# Reading an Antibody Interface on a DUF6504 Domain

The target surface covered here is built mostly from strands. Greasy side chains sit beside charged ones, with acidic and basic residues both within reach, and a few loop residues line the edge. A binder therefore has to bury hydrophobic surface while satisfying a good deal of charge.

The target is a DUF6504 domain-containing protein from Anaerolineae, and the sequence shown may be only one domain of it. The binder is an antibody Fv, with one heavy and one light variable domain. Every structure and binding outcome described here is computed, not measured at the bench.

Target sequence: MTRLWKNQVIYVLSLDAQPASFRWRGRSHRITHISERRRIDKYWWRDRIWRDYYTVLTHTNMLVEIYHDLLTDHWYLQRVYD

Starting antibody, heavy and light domains: VH: EVQLVESGGGLVQPGKSLKLSCEASGFKISDYSLHWVRQAPGRGLESVAYIKRGGWPTKYADAVKGRFTVSRDNAKNLLFLQMNILKSEDTAMYYCARGENILKYWGQGTMVTVSS VL: DIQMTQSPSSLPASLGDRVTINCQASQDIDSLLNWYQQKPGKAPKLLIYYDDVLHDGVPSRFSGSGSGRDSSFTISSLESEDIGSYYCQQVFAGELTFGPGTKLEIK

Structure prediction before any mutation:
Amino acid sequence: MTRLWKNQVIYVLSLDAQPASFRWRGRSHRITHISERRRIDKYWWRDRIWRDYYTVLTHTNMLVEIYHDLLTDHWYLQRVYD
Amino acid sequence: EVQLVESGGGLVQPGKSLKLSCEASGFKISDYSLHWVRQAPGRGLESVAYIKRGGWPTKYADAVKGRFTVSRDNAKNLLFLQMNILKSEDTAMYYCARGENILKYWGQGTMVTVSS
Amino acid sequence: DIQMTQSPSSLPASLGDRVTINCQASQDIDSLLNWYQQKPGKAPKLLIYYDDVLHDGVPSRFSGSGSGRDSSFTISSLESEDIGSYYCQQVFAGELTFGPGTKLEIK
Repeated sequence: MTRLWKNQVIYVLSLDAQPASFRWRGRSHRITHISERRRIDKYWWRDRIWRDYYTVLTHTNMLVEIYHDLLTDHWYLQRVYD
Repeated sequence: EVQLVESGGGLVQPGKSLKLSCEASGFKISDYSLHWVRQAPGRGLESVAYIKRGGWPTKYADAVKGRFTVSRDNAKNLLFLQMNILKSEDTAMYYCARGENILKYWGQGTMVTVSS
Repeated sequence: DIQMTQSPSSLPASLGDRVTINCQASQDIDSLLNWYQQKPGKAPKLLIYYDDVLHDGVPSRFSGSGSGRDSSFTISSLESEDIGSYYCQQVFAGELTFGPGTKLEIK
């Protein structure tokens, strides 16, 4: 079962511009595997959306989708997969 | 191969200005965040300026605020540090480093000496 | 602002020794701490990130640990190539603060 988190802000440690860990709701989660990465660059003529999305597996085997907003340099949690 | 090469260091009198350059190769500078990190002789490391991958200069150490400006030229793949109103305590090796919060790639540095 | 301390500031050691360097932050940093090695005349080199994750290509004799405000860095058996200075770096709350460093020397 998939849960959407309404783009909650997270703090990410990056290595080589890829996420190595994220901190969410007072806990750090180490990323052990990145199964998918995709970049979205849309609406350049108005409210541009420029994001890197990552589907990641944590050390506790949680599957999560996070994204990096390339306009603001903020990271967000989008989804926790069940 | 990722490389960072600093240049523009030298001997300069207090109160003068100096502009450092960092040439990046093996990657596009617009895709990564970068720091200028300095090390005074016999001293530890200090990040003095940080520019985010989106091009926003976002942070300066208190000791250099108002005097130093980080900028970049994406077309030429260059990072700059403009240093104004130099003081003797700015004497240091200046490194450029690639990373947001984990600094994996470093240049070999350029030495800045501020002395009368 | 997060203050960082390291101990010891200078560490004479013999080849083959187990060496431990400690780092303490002024507040809980939730394992958001990296370790760097700097050999004389060279740029720093990343060794460990997130308290205990060994960066690729770093020998397994290096290790790290930490919880709360405290982190430590260990060399299980010192080799001559390990001489240099070691810096911790906290990255909690988006600020990068280096510790003052530990100079590791052969006795």

Numbering runs sequentially along each chain. In the starting model, heavy Asn101 and Ile102 lie along target residues Tyr11 to Leu15, light Tyr50 covers Leu13, Ser21, Ser28 and Arg30, and light Asp30 pairs with target Arg23. This antibody is the first baseline. Each variant is compared with the baseline of the moment, and replaces it only if it is predicted to bind better.

## 1. Light D30F with light F92W

Q: Would light D30F and F92W together strengthen how the binder grips the target?

A: No, the pair is predicted to weaken the grip badly, so the baseline stays. Light Asp30, in CDR-L1, forms a salt bridge with target Arg23, and light Phe92, in CDR-L3, packs against the same arginine. The variant gives no reliable placement, so its new contacts can't be read. Phe at 30 cannot pair with a positive charge, which may contribute, but the two substitutions aren't separated.

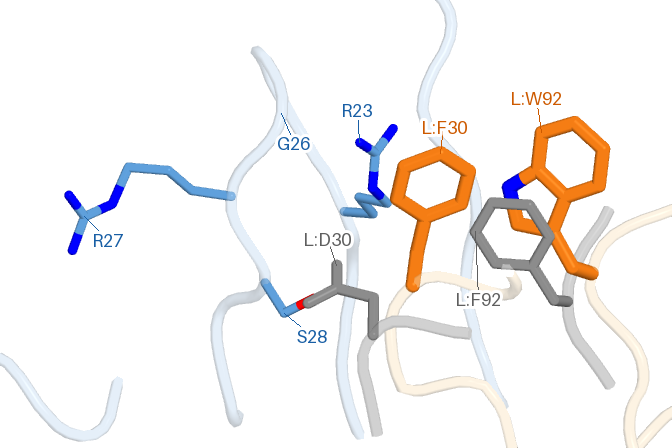
Light D30F and F92W near target Arg23, Gly26, Arg27 and Ser28, with old side chains gray, new ones orange and target residues blue. Only one of the repeated predictions is pictured each time, with dashes for its possible hydrogen bonds; the description keeps to bonds found in a majority of the models.

## 2. Light V91I

Q: Sort light V91I into one of three bins: stronger binder, weaker binder, or no change.

A: Weaker binder, by a large predicted margin; the baseline is kept. Light Val91, in CDR-L3, hydrogen-bonds to target Tyr11 through its own backbone. Ile has the same backbone, so the substitution doesn't remove that ability outright. The extra bulk may crowd the site, but the variant's pose is too uncertain to show it.

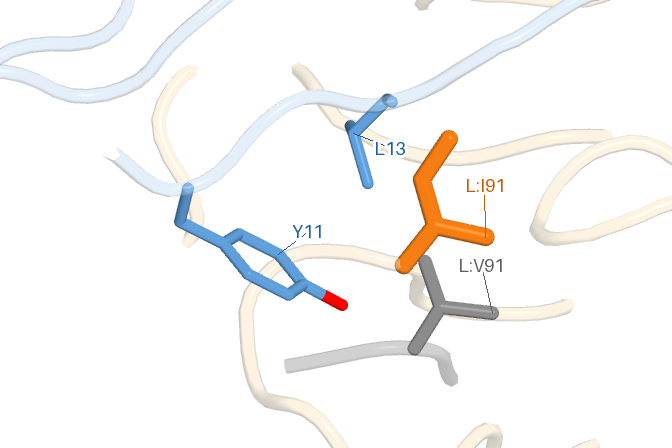
Light V91I beside target Tyr11 and Leu13.

## 3. Heavy E100D with light L32V

Q: Is the combination of heavy E100D and light L32V harmful or helpful?

A: Harmful, apparently, with a large predicted loss, and the baseline holds. Heavy Glu100, in CDR-H3, sits near target Asp73, a like charge. Light Leu32, in CDR-L1, packs on Tyr11 and Leu13. Both replacements are shorter while keeping the original character, so lost reach is a possible cause. No dependable pose emerges, and the drop can't be assigned to either one.

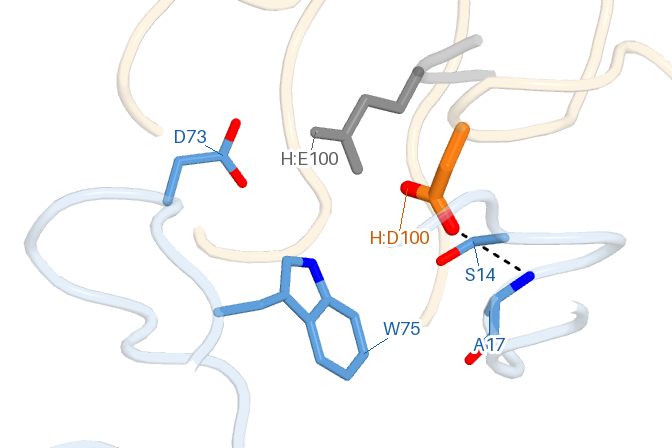
Heavy E100D near target Ser14, Ala17, Asp73 and Trp75.

## 4. Heavy N101F

Q: Report the expected binding outcome of heavy N101F relative to the baseline.

A: Likely much impaired relative to the baseline, which remains in place. Heavy Asn101, in CDR-H3, is a busy residue: its side chain hydrogen-bonds to Tyr11 and to the backbone of Val12 and Ser14, and it packs on Leu13. Phe can't make those side-chain hydrogen bonds, which probably matters here. The model offers no trustworthy new arrangement.

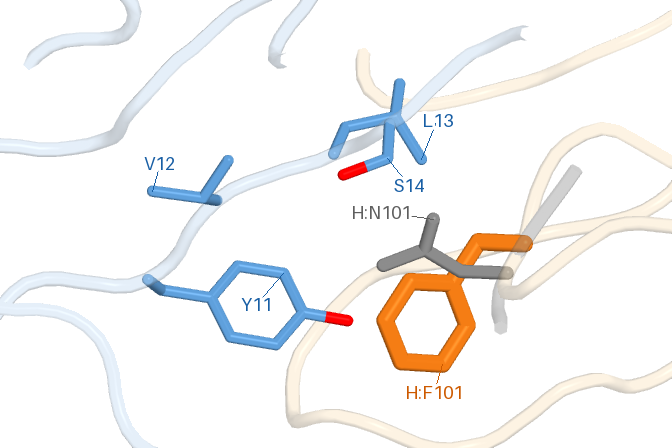
Heavy N101F against target Tyr11, Val12, Leu13 and Ser14.

## 5. Heavy Y32V with heavy K104Y

Q: Would heavy Y32V plus heavy K104Y tighten the binder's hold on the target?

A: No, the hold is predicted to be far weaker, and the baseline is unchanged. Heavy Tyr32, in CDR-H1, packs on target Ala17. Heavy Lys104, in CDR-H3, packs on Leu15 and Asp16 and forms a salt bridge with Asp16. The variant has no well-defined pose. Val is smaller than Tyr and may cover less surface, but the pair leaves the responsibility open.

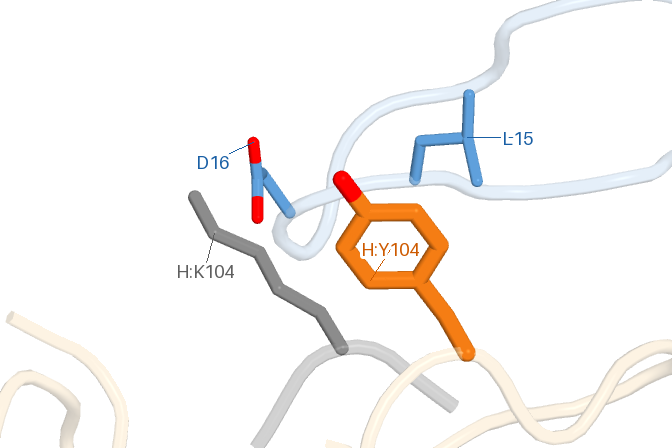
Heavy K104Y beside target Leu15 and Asp16.

## 6. Heavy K104E

Q: Stronger binder, weaker binder, or no change: which bin suits heavy K104E?

A: Stronger binder, by prediction, so this variant becomes the baseline. The old Lys104 had its salt bridge with target Asp16. Glu104 gives that up and sits near a like charge, yet its side chain hydrogen-bonds to the backbone of Asp16. Heavy Ile102 also loses its packing on Ser14. The new hydrogen bond may help, though the contacts don't fully explain the gain.

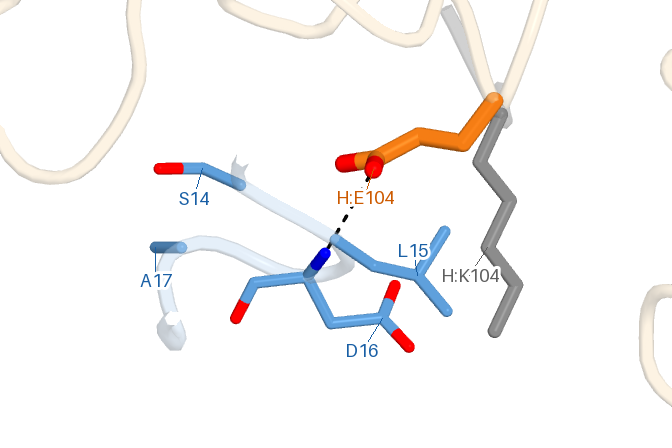
Heavy K104E near target Ser14, Leu15, Asp16 and Ala17.

## 7. Heavy I102F with heavy E104K

Q: Is heavy I102F, combined with heavy E104K, harmful or helpful?

A: Harmful, apparently, and by a wide predicted margin; the baseline keeps Ile102 and Glu104. Ile102, in CDR-H3, packs on target Leu15, while Glu104 hydrogen-bonds to the backbone of Asp16. No dependable pose shows what replaces them. E104K alone would restore the starting antibody, which is predicted to be weaker but not drastically so. The larger fall therefore suggests that the bulkier Phe102 adds harm.

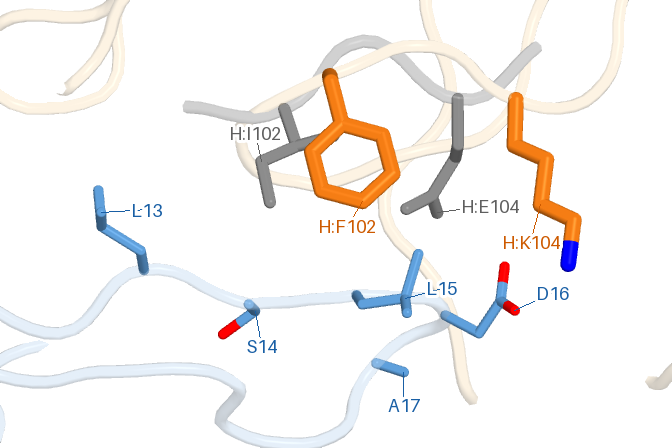
Heavy I102F and E104K near target Leu13, Ser14, Leu15, Asp16 and Ala17.

## 8. Heavy W56L with light Y50W

Q: Report the expected effect on binding of heavy W56L together with light Y50W, relative to the baseline.

A: Likely much impaired, so the baseline carries on. Heavy Trp56, in CDR-H2, only grazes target Thr72 and Asp73. Light Tyr50, in CDR-L2, is far more engaged, packing on Leu13, Ser21, Ser28 and Arg30. A larger Trp may not fit that packed spot, but the pose is unreliable and neither substitution is tested alone.

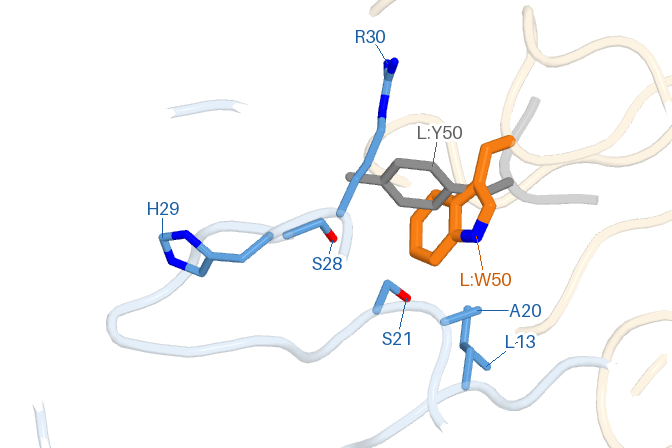
Light Y50W near target Leu13, Ala20, Ser21, Ser28, His29 and Arg30.

## 9. Light V53F

Q: Would light V53F improve the binder's grip?

A: No, the predicted grip is much weaker, and the baseline stands. Light Val53, in CDR-L2, makes only marginal contact with target Arg30. An aromatic ring could in principle cover more of that arginine, but the model finds no convincing pose for it. So slight an original contact doesn't explain so large a loss.

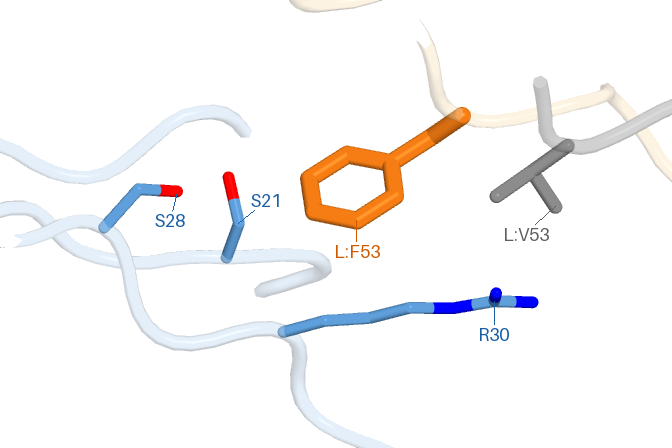
Light V53F near target Ser21, Ser28 and Arg30.

## 10. Heavy K52S

Q: Into which bin does heavy K52S fall: stronger binder, weaker binder, or no change?

A: Stronger binder, by prediction, and the baseline now carries Ser52. Lys52, in CDR-H2, packed on target Asp73, and the much smaller Ser still does. Around it, heavy Tyr50 gains a hydrogen bond to Asp73 and packs on it, while heavy Tyr32 gains a hydrogen bond to Asp16. A plausible reading is that the smaller side chain leaves Tyr50 room to engage Asp73.

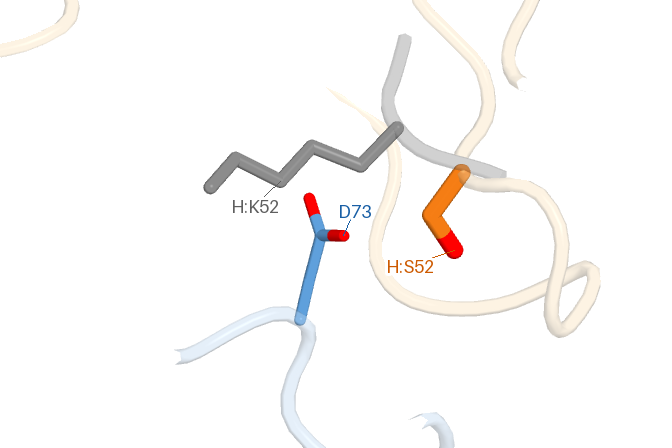
Heavy K52S beside target Asp73.

## 11. Light F92L

Q: Is light F92L harmful or helpful?

A: Neither, apparently: predicted binding is about level, and the baseline keeps Phe92. In CDR-L3, Phe92 packs on target Arg23, and Leu does the same. Heavy Tyr50 loses its packing on Asp73. Either hydrophobic side chain seems able to cover the arginine, which would account for the small effect.

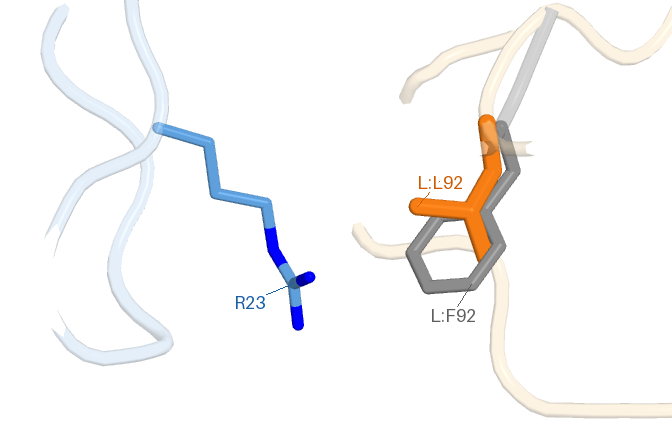
Light F92L against target Arg23.

## 12. Heavy N101I

Q: Report the expected binding outcome of heavy N101I relative to the baseline.

A: Likely far worse than the baseline, which is retained. Asn101 again stands to lose its side-chain hydrogen bonds to target Tyr11 and to the backbone of Val12 and Ser14, along with packing on Leu13. Ile, like the Phe tried earlier, has no polar group to replace them. That shared lack is the likeliest reason, although the pose is unreliable.

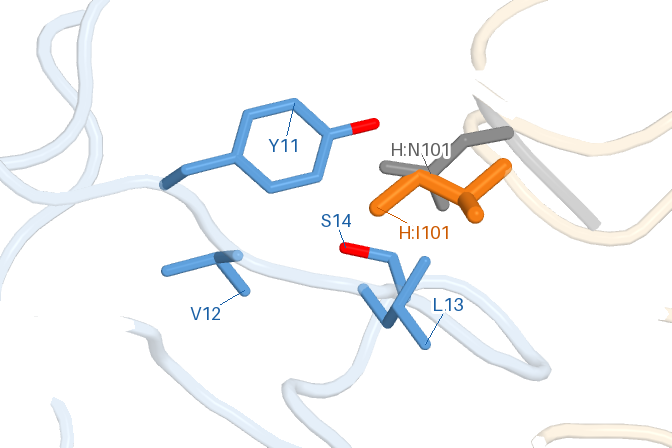
Heavy N101I, laid onto the earlier design's pose, with target Tyr11, Val12, Leu13 and Ser14.

## 13. Light Y49E

Q: Would light Y49E help the antibody hold its target more firmly?

A: No, it is predicted to hold far less firmly, and the baseline remains. Light Tyr49 is a framework residue, yet it packs on target Leu15. Glu puts a negative charge beside that hydrophobic side chain, a poor match that probably contributes. No reliable pose shows where the Glu would settle.

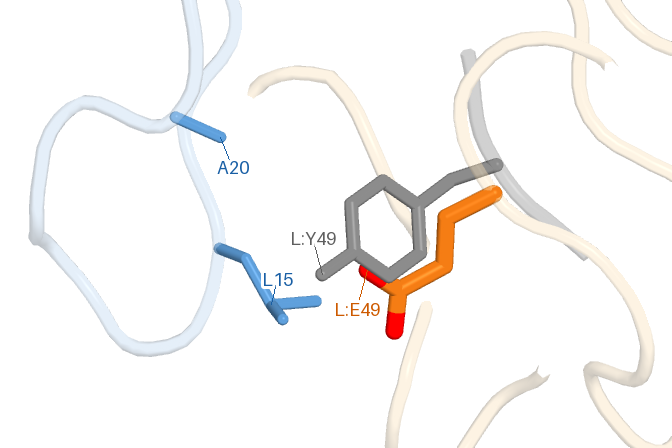
Light Y49E, laid onto the earlier design's pose, near target Leu15 and Ala20.

## 14. Light V53D

Q: Stronger binder, weaker binder, or no change: where does light V53D belong?

A: Weaker binder, with a large predicted drop, so Val53 stays in the baseline. It still just grazes target Arg30. Asp carries a charge opposite to the arginine's, which might look promising, but the model reaches no confident placement. As with Phe here, the contacts don't explain the size of the loss.

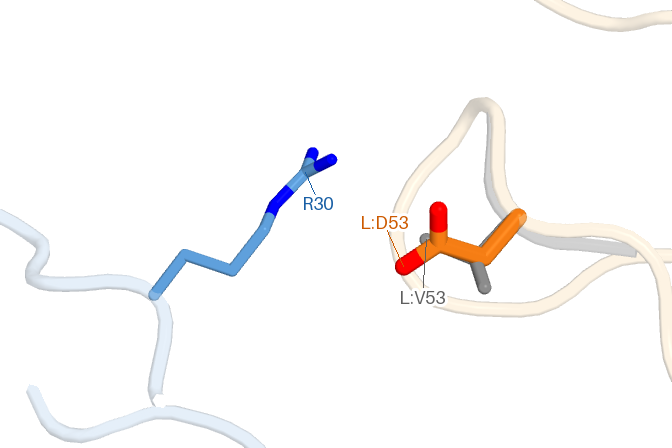
Light V53D, laid onto the earlier design's pose, near target Arg30.

## 15. Heavy G54S

Q: Is heavy G54S harmful or helpful?

A: Neither, apparently; predicted binding hardly moves and the baseline keeps Gly54. This CDR-H2 glycine just brushes target Trp50 and Leu70. Ser packs on Trp50, and its side chain hydrogen-bonds to the backbone of Leu70. Meanwhile heavy Tyr50 loses packing on Asp73 and heavy Pro57 loses packing on Thr72. Gains and losses may roughly cancel.

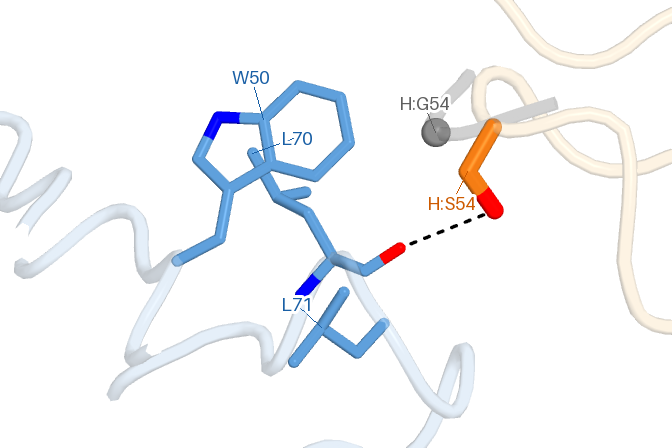
Heavy G54S near target Trp50, Leu70 and Leu71.

## 16. Light L32F

Q: Report the expected binding of light L32F relative to the baseline.

A: Likely comparable, so the baseline keeps Leu32. In CDR-L1, Leu32 packs on target Tyr11 and Leu13. The larger Phe keeps both and also reaches Arg23 and Ser28, while heavy Ile102 gains packing on Leu13. The added contacts bring no clear predicted benefit, and nothing in them says why.

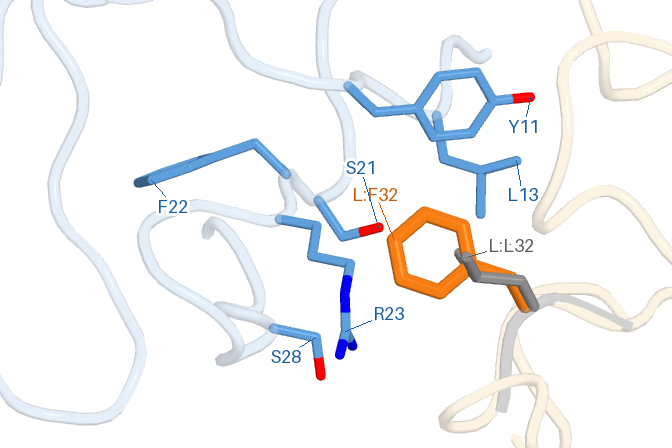
Light L32F near target Tyr11, Leu13, Ser21, Phe22, Arg23 and Ser28.

## 17. Heavy W56N with light L32Y

Q: Would heavy W56N and light L32Y together strengthen the grip?

A: Yes, the pair is predicted to strengthen binding, and both substitutions enter the baseline. Light Tyr32 packs on target Tyr11, Leu13, Arg23 and Ser28, as Phe did, and adds a hydrogen bond to Ser28. Heavy Asn56, like Trp56, makes only marginal contacts, and heavy Pro57 loses packing on Thr72. Tyr's polar group may help, but W56N is never tested alone, so the credit remains shared.

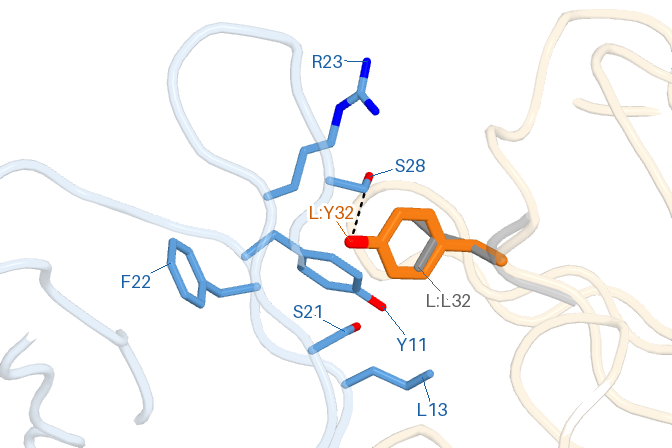
Light L32Y near target Tyr11, Leu13, Ser21, Phe22, Arg23 and Ser28.

## 18. Heavy S52Y

Q: Which bin fits heavy S52Y: stronger binder, weaker binder, or no change?

A: Weaker binder, by a large predicted margin, so Ser52 stays. Tyr52 actually gains contacts, packing on target His68, Leu70 and Asp73 and hydrogen-bonding to the backbone of Leu70. Elsewhere, heavy Arg53 loses packing on Leu70, heavy Glu100 its hydrogen bond to Trp75, and light Tyr32 its hydrogen bond to Ser28, although other light-chain hydrogen bonds appear. The bulk may disturb its neighbours, but the contacts alone don't explain so steep a fall.

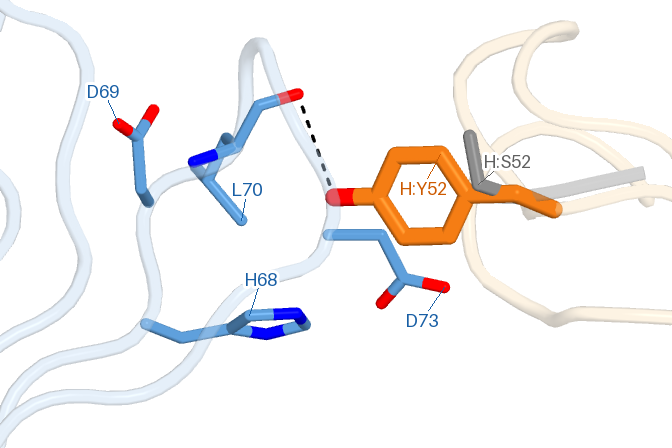
Heavy S52Y near target His68, Asp69, Leu70 and Asp73.

## The design that comes out ahead

The overall best is the variant carrying heavy K52S, W56N and K104E with light L32Y. It is predicted to bind far better than the starting antibody.

Final antibody, heavy and light domains: VH: EVQLVESGGGLVQPGKSLKLSCEASGFKISDYSLHWVRQAPGRGLESVAYISRGGNPTKYADAVKGRFTVSRDNAKNLLFLQMNILKSEDTAMYYCARGENILEYWGQGTMVTVSS VL: DIQMTQSPSSLPASLGDRVTINCQASQDIDSYLNWYQQKPGKAPKLLIYYDDVLHDGVPSRFSGSGSGRDSSFTISSLESEDIGSYYCQQVFAGELTFGPGTKLEIK

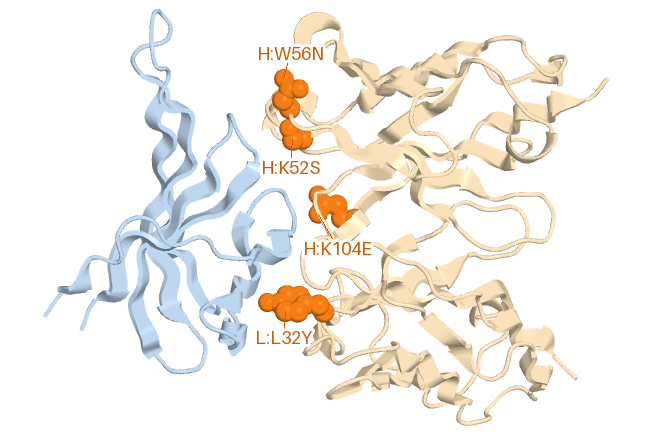
The whole final complex, with the target pale blue, the binder pale orange and the side chains that differ from the start shown as orange spheres.

## What this target wants from a binder

The predictions favor a polar, hydrogen-bonding side chain at heavy 101, facing Tyr11 to Ser14; Asn serves, while Phe and Ile both fail. Next to it, Ile102 covers Leu13 to Leu15, and Phe there looks risky, though it was only tried alongside another substitution. At heavy 104, Glu is favored over Lys despite the nearby Asp16, a reminder that counting charge pairs can mislead.

Heavy 52 favors a small side chain: Ser does better than Lys or Tyr, and it leaves heavy Tyr50 bonded to Asp73. On the light chain, position 32 tolerates Leu or Phe, with Tyr possibly better. Position 92 needs hydrophobic cover for Arg23, from Phe or Leu. Tyr49 should not become acidic, and Val91 and Val53 are best left alone, even though Val53 touches little.

Several charge pairs in the final model are worth preserving, although no variant tests them singly: heavy Asp31 with Arg39, heavy Arg53 with Asp52, heavy Arg98 with Asp16, light Asp30 with Arg23, and light Asp52 with Arg30. Above all, the predictions favor avoiding added bulk in packed spots and judging a substitution by more than the number of contacts it gains.